The target was a GST N-terminal domain-containing protein from the Parcubacteria group: MLTLYLQPFCHYCERVLRFISEHELSVHTKDISREASVATELIALGGKRQVPYLIDETAGVSMYESADIIEYLKTHYVH

The starting binder was a nanobody of 120 residues, numbered here sequentially along its chain: EVQLVESGGGLVQAGGSLRLSCAASGFTGPPDIMYWYRQAPGKEREWVAAISLGGDTYYADSVKGRFTISRDNSKNTVYLQMNSLKPEDTAVYYCNVAFYLTRTVMRHYWGQGTQVTVSS

Predicted complex (target, then binder):
Amino acid sequence: MLTLYLQPFCHYCERVLRFISEHELSVHTKDISREASVATELIALGGKRQVPYLIDETAGVSMYESADIIEYLKTHYVH
Amino acid sequence: EVQLVESGGGLVQAGGSLRLSCAASGFTGPPDIMYWYRQAPGKEREWVAAISLGGDTYYADSVKGRFTISRDNSKNTVYLQMNSLKPEDTAVYYCNVAFYLTRTVMRHYWGQGTQVTVSS
Repeated sequence: MLTLYLQPFCHYCERVLRFISEHELSVHTKDISREASVATELIALGGKRQVPYLIDETAGVSMYESADIIEYLKTHYVH
Repeated sequence: EVQLVESGGGLVQAGGSLRLSCAASGFTGPPDIMYWYRQAPGKEREWVAAISLGGDTYYADSVKGRFTISRDNSKNTVYLQMNSLKPEDTAVYYCNVAFYLTRTVMRHYWGQGTQVTVSS
């Protein structure tokens, strides 16, 4: 299961979302601007308040930085 | 071999307390972040608490003020003190630890879980 933490008006988040859409990837999203608890969760899970942040629970990895996220998705989920 | 072993689960009356432990072995140093998660029957697994290597703590709203996470880096062990337990805290509790592989990427390891049952 893939989860992406994001927020509105985030250019880097939009890059990841565009890649997801273009390749029809299945990713759950969590918007850190809608609830303060989601932002706290992001900081707790990743160590800092920064988006986008990806969790791949099945593979047991997580990462910041849109470029790293896109490369990861491309390598493991796009053929 | 990497192992995470949870202990301290059991059956307790509402209002009671339990202390969970998770010992991590097979690592060359302390985890960068240690976590507790839980999964109630028929629900998705949810984050409960986290503690950084520097000792900063974070809690889900549902447990804030009742649960306390702590760690002992000399033993690579994370603890969850659970007070004022409620029937809705009934779940399998999982330990998770993370290490940075790079500046931006972390690897996670999961324990097998320990059952906590809170009767009304």

The site had two main parts, a helix carrying the target's Ile43, Ala44 and Leu45, and a strand running from Gly60 to Tyr64. The nanobody laid Tyr35, Trp47, Ala50 and Tyr58 against the helix, while its CDR3 loop paired with the strand through backbone hydrogen bonds. Its framework Arg45 formed a salt bridge with the target's Glu57. Every structure and effect described here was computed, and none rests on a binding measurement.

The starting nanobody served as the current lead for Met106Ser, which gave a far poorer predicted binder. In CDR3, Met106 had rested against the target's Gly46 and exchanged backbone hydrogen bonding with Ser62. With serine, the model found no reliable binding pose. Serine has the same backbone groups, so the likely cause was the loss of a large nonpolar side chain.

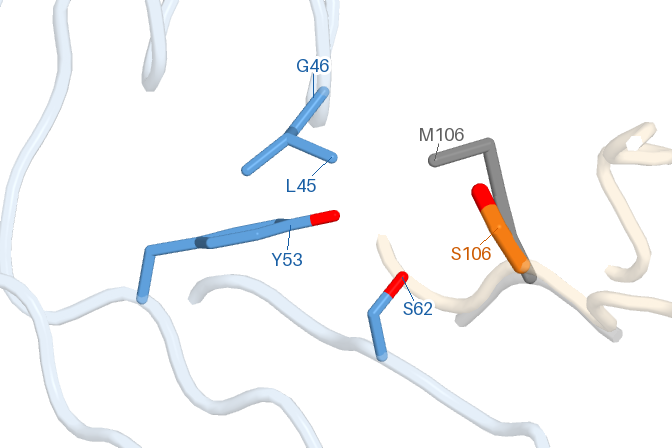
Met106Ser is shown near the target's Leu45, Gly46, Tyr53 and Ser62, with the old side chain gray, the new one orange and target residues blue. In every panel, a dashed line is a polar contact in that particular model; a bond that most other predictions lack is treated as absent in the text.

Ala50Val, in CDR2, left predicted binding about the same. Alanine and valine both sat against the target's Ala44, so the extra methyl groups apparently fitted without adding much. The current lead kept alanine.

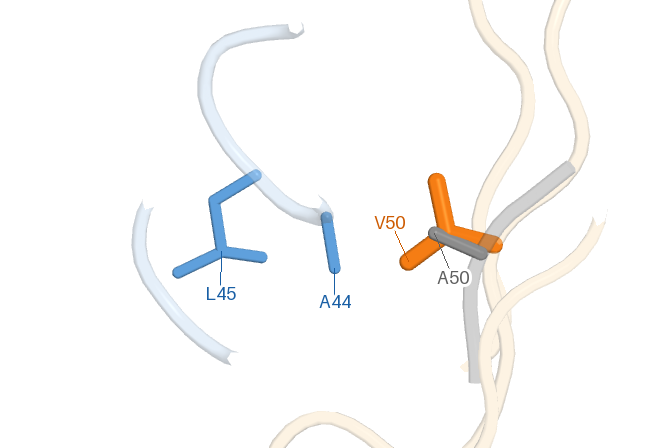
Ala50Val is shown beside the target's Ala44 and Leu45.

Tyr58Ala made the nanobody a much poorer predicted binder. This CDR2 tyrosine had covered the target's Ile43 and Ala44, and without it the complex could not be placed with confidence. A lone methyl group probably could not replace the ring over that nonpolar patch.

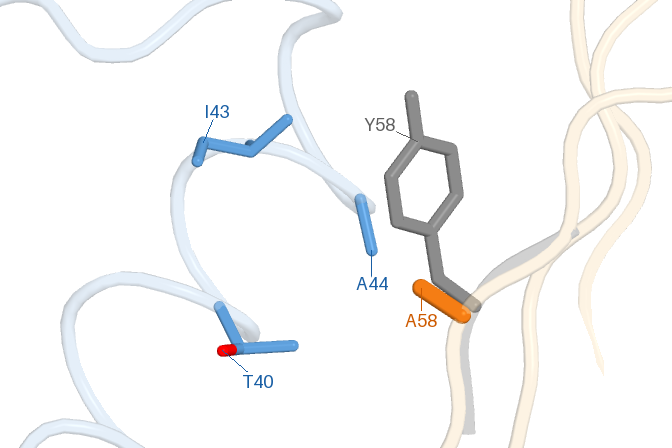
Tyr58Ala is shown with the target's Thr40, Ile43 and Ala44.

With Arg107Lys, the design was a comparable predicted binder. Lysine preserved both the positive charge and the hydrogen bond from this CDR3 position to the backbone of the target's Ala59. Arginine stayed in the current lead.

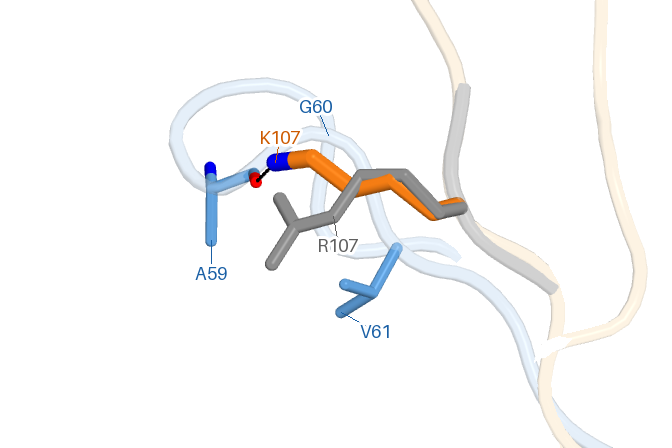
Arg107Lys is shown near the target's Ala59, Gly60 and Val61.

The pair Tyr58Ile/His108Tyr produced a far poorer predicted binder, with no dependable pose. It removed the tyrosine lying on the target's Ile43 and Ala44, along with the CDR3 histidine that touched Gly60 and Val61 and hydrogen-bonded to Ser62. The alanine result made position 58 a suspect, but the two effects could not be separated.

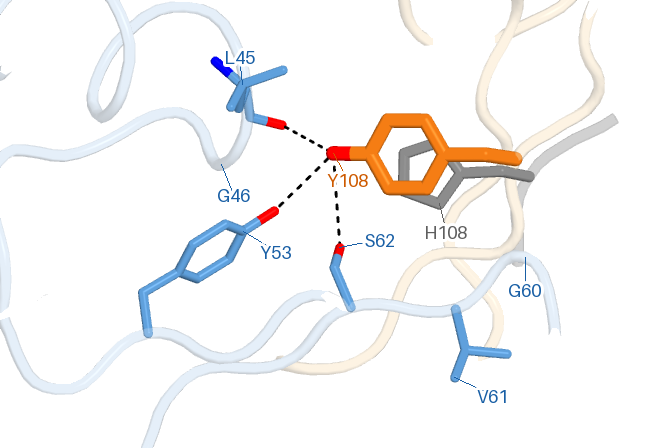
His108Tyr is shown among the target's Leu45, Gly46, Tyr53, Gly60, Val61 and Ser62.

Ile33Phe, in CDR1, yielded a better predicted binder and became the current lead. Isoleucine had only grazed the target from Ala44 to Gly47, whereas phenylalanine settled onto Gly47. Glycine leaves its backbone exposed, which plausibly suited a flat ring. Elsewhere, the nanobody's Trp110 came to rest against the target's Glu57.

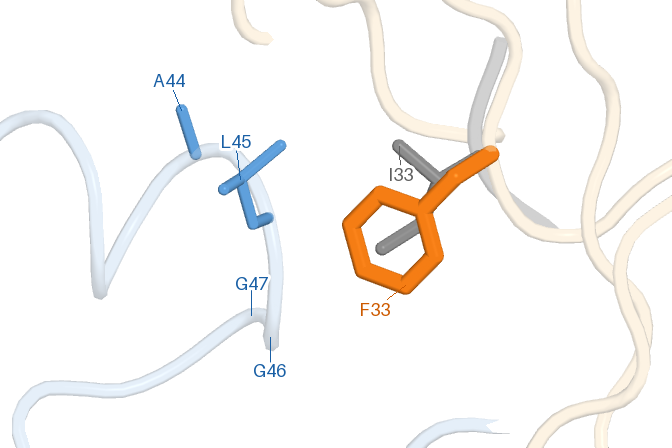
Ile33Phe is shown beside the target's Ala44, Leu45, Gly46 and Gly47.

Added to that design, Met106Leu also gave a better predicted binder and was carried forward. Leucine kept the backbone pairing with the target's Ser62 but gave up methionine's contact with Gly46, so the contacts did not explain the gain. Perhaps a less flexible nonpolar side chain helped hold the loop in shape.

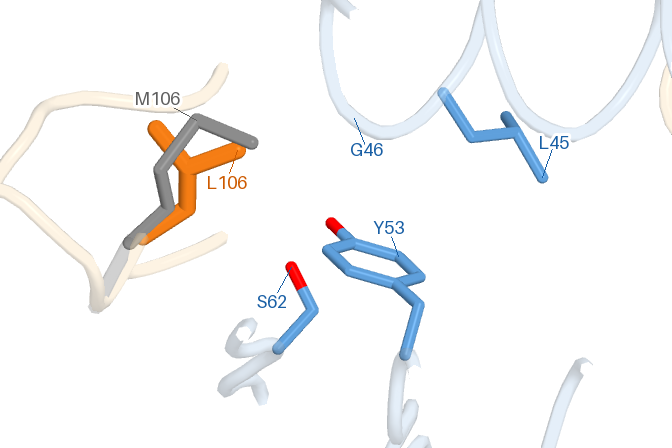
Met106Leu is shown near the target's Leu45, Gly46, Tyr53 and Ser62.

Thr104Asp, in CDR3, made an essentially equal predicted binder. Both residues paired with the backbone of the target's Tyr64 and leaned on Glu65. Aspartate traded threonine's hydrogen bond to Asp68 for a salt bridge with Lys48, but it also brought negative charge close to Glu65 and Asp68. Attraction and repulsion may have cancelled, and the current lead stood.

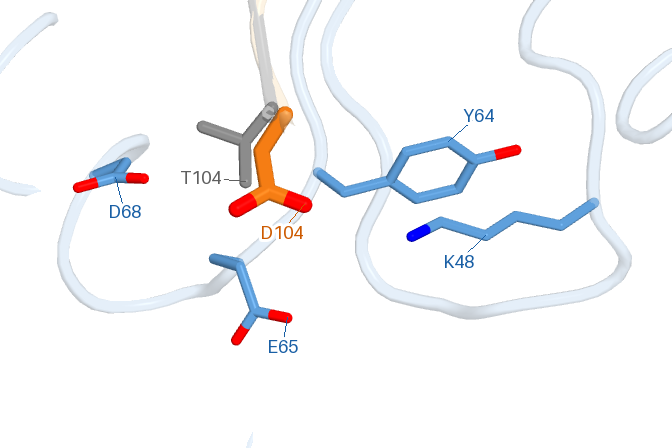
Thr104Asp is shown with the target's Lys48, Tyr64, Glu65 and Asp68.

The design carrying Tyr35Trp/Arg107Gln was a much poorer predicted binder, and its placement was uncertain. Tyr35, in CDR1, had lain against the target's Leu45 and hydrogen-bonded to its backbone, while Arg107 by now only brushed Ala59, Gly60 and Val61. The bulkier tryptophan, lacking tyrosine's hydroxyl, seemed the likelier cause, though neither change was tested alone.

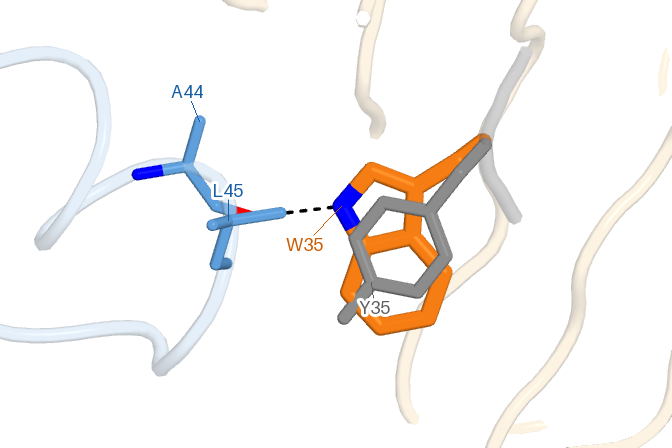
Tyr35Trp is shown beside the target's Ala44 and Leu45.

His108Ser was neither a better nor a poorer predicted binder to any clear degree, and it was not kept. Serine retained the backbone hydrogen bond to the target's Gly60 but lost histidine's packing on Gly60 and Val61 and its bond to Ser62. The nanobody's Thr104 also let go of the target's Asp68. This tolerance suggested that the backbone mattered more than the side chain at 108.

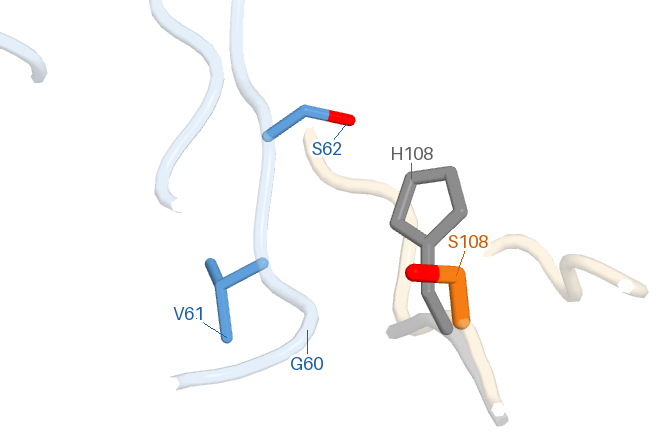
His108Ser is shown along the target's Gly60, Val61 and Ser62.

From Tyr35Ala came a far poorer predicted binder, for which no convincing complex emerged. Alanine could supply neither the ring that covered the target's Leu45 nor the hydroxyl that reached its backbone. Made alone, this change showed how heavily the model depended on that tyrosine.

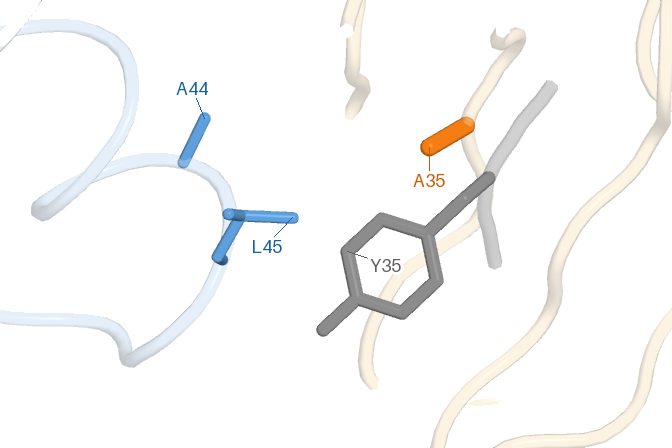
Tyr35Ala is shown next to the target's Ala44 and Leu45.

Leu106Glu turned the current lead into a much poorer predicted binder. Leucine had paired with the backbone of the target's Ser62, while the glutamate design had no trustworthy pose. Taken with the serine result, this pointed to a sheltered position that suited nonpolar bulk, where burying a charge would be costly.

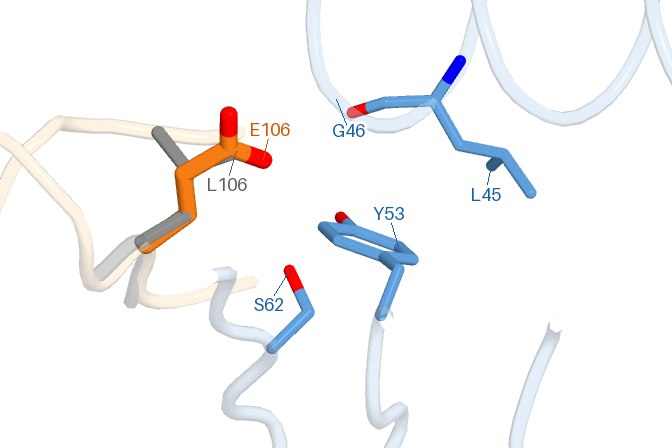
Leu106Glu is shown near the target's Leu45, Gly46, Tyr53 and Ser62.

Tyr35Ser gave a far poorer predicted binder that the model could not confidently dock. Serine offered a hydroxyl, but presumably on too short a side chain to reach the backbone of the target's Leu45, and it had no ring to pack there.

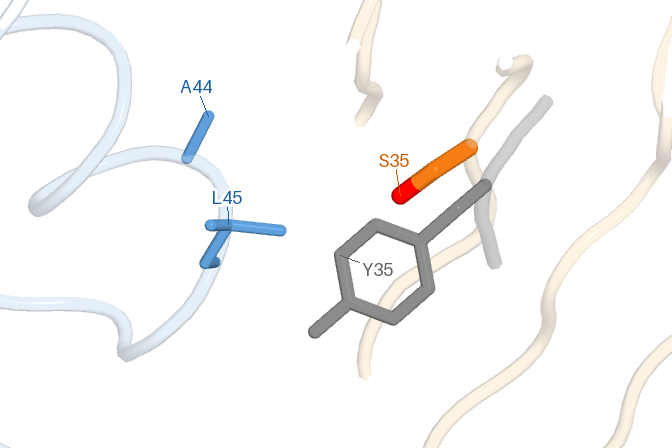
Tyr35Ser is shown with the target's Ala44 and Leu45.

With Phe33Val, the nanobody became a much poorer predicted binder. The ring on the target's Gly47 was gone, and no reliable pose remained. Valine, isoleucine and phenylalanine fared progressively better here, which suggested that reach mattered, although isoleucine's faint contacts did not explain why valine fell so far.

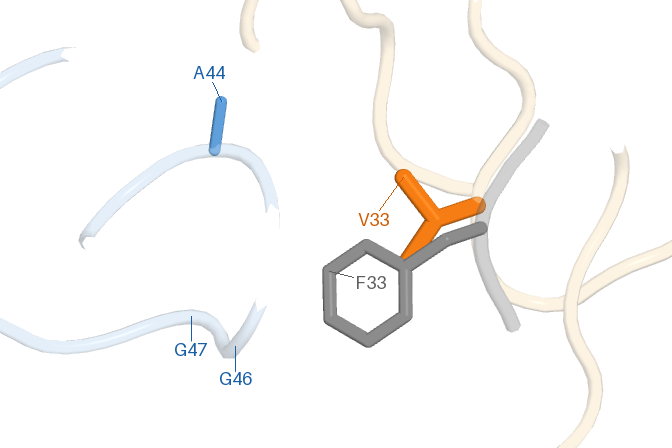
Phe33Val is shown near the target's Ala44, Gly46 and Gly47.

Tyr59Asn/Thr104Asp was a better predicted binder and took over as the current lead. In CDR2, Tyr59 had only skimmed the target's Thr40, and asparagine made no lasting contact. Asp104 again bridged to the target's Lys48 and paired with Tyr64, close to the like charges of Glu65 and Asp68. Since Thr104Asp alone had been neutral, the gain seemed to need Asn59, by itself or in combination, for reasons the contacts did not reveal.

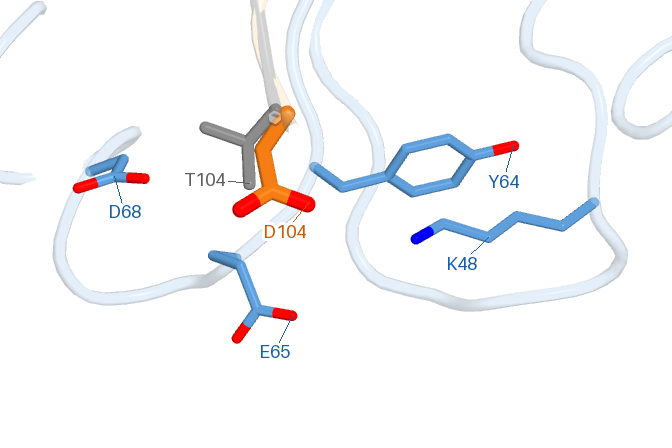
Thr104Asp is shown among the target's Lys48, Tyr64, Glu65 and Asp68.

Gly55Leu, in CDR2, left the design a similar predicted binder. Neither residue made steady contact with the target, so the added side chain probably had nothing to engage. Glycine was retained.

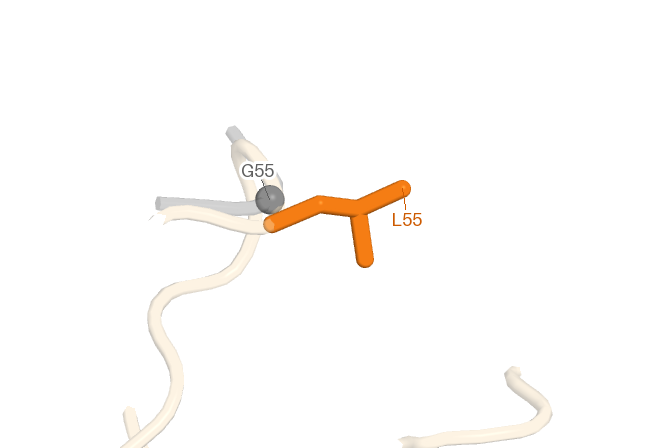
Gly55Leu is shown with no target residue close enough to be drawn.

The best design overall carried Ile33Phe/Tyr59Asn/Thr104Asp/Met106Leu and was a far better predicted binder than the start, with a confidently modelled interface: EVQLVESGGGLVQAGGSLRLSCAASGFTGPPDFMYWYRQAPGKEREWVAAISLGGDTYNADSVKGRFTISRDNSKNTVYLQMNSLKPEDTAVYYCNVAFYLTRDVLRHYWGQGTQVTVSS

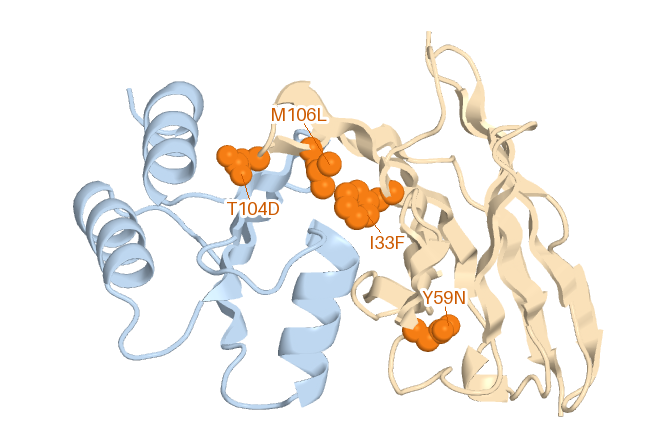
The whole final complex is shown with the target pale blue, the binder pale orange and the side chains that differ from the start as orange spheres.

For this target, the predictions favored aromatic side chains along the helix and the loop after it. The nanobody's Tyr35 served best at the target's Leu45, Tyr58 over Ile43 and Ala44, and Phe33 on Gly47. Along the target's strand, they favored CDR3 backbone pairing from positions 104, 106 and 108, with a sizeable nonpolar residue at 106, leucine being the best of those tried. The binder's Arg45, Trp47, Val105 and Trp110 also made contacts, but were never varied.

There was more latitude at binder positions 50, 55, 107 and 108, where the single changes tried made little difference, and Asp104 was part of a gain only alongside Asn59. The predictions argued against shrinking the side chains at 33, 35 or 58, and against placing a small polar or acidic residue at 106.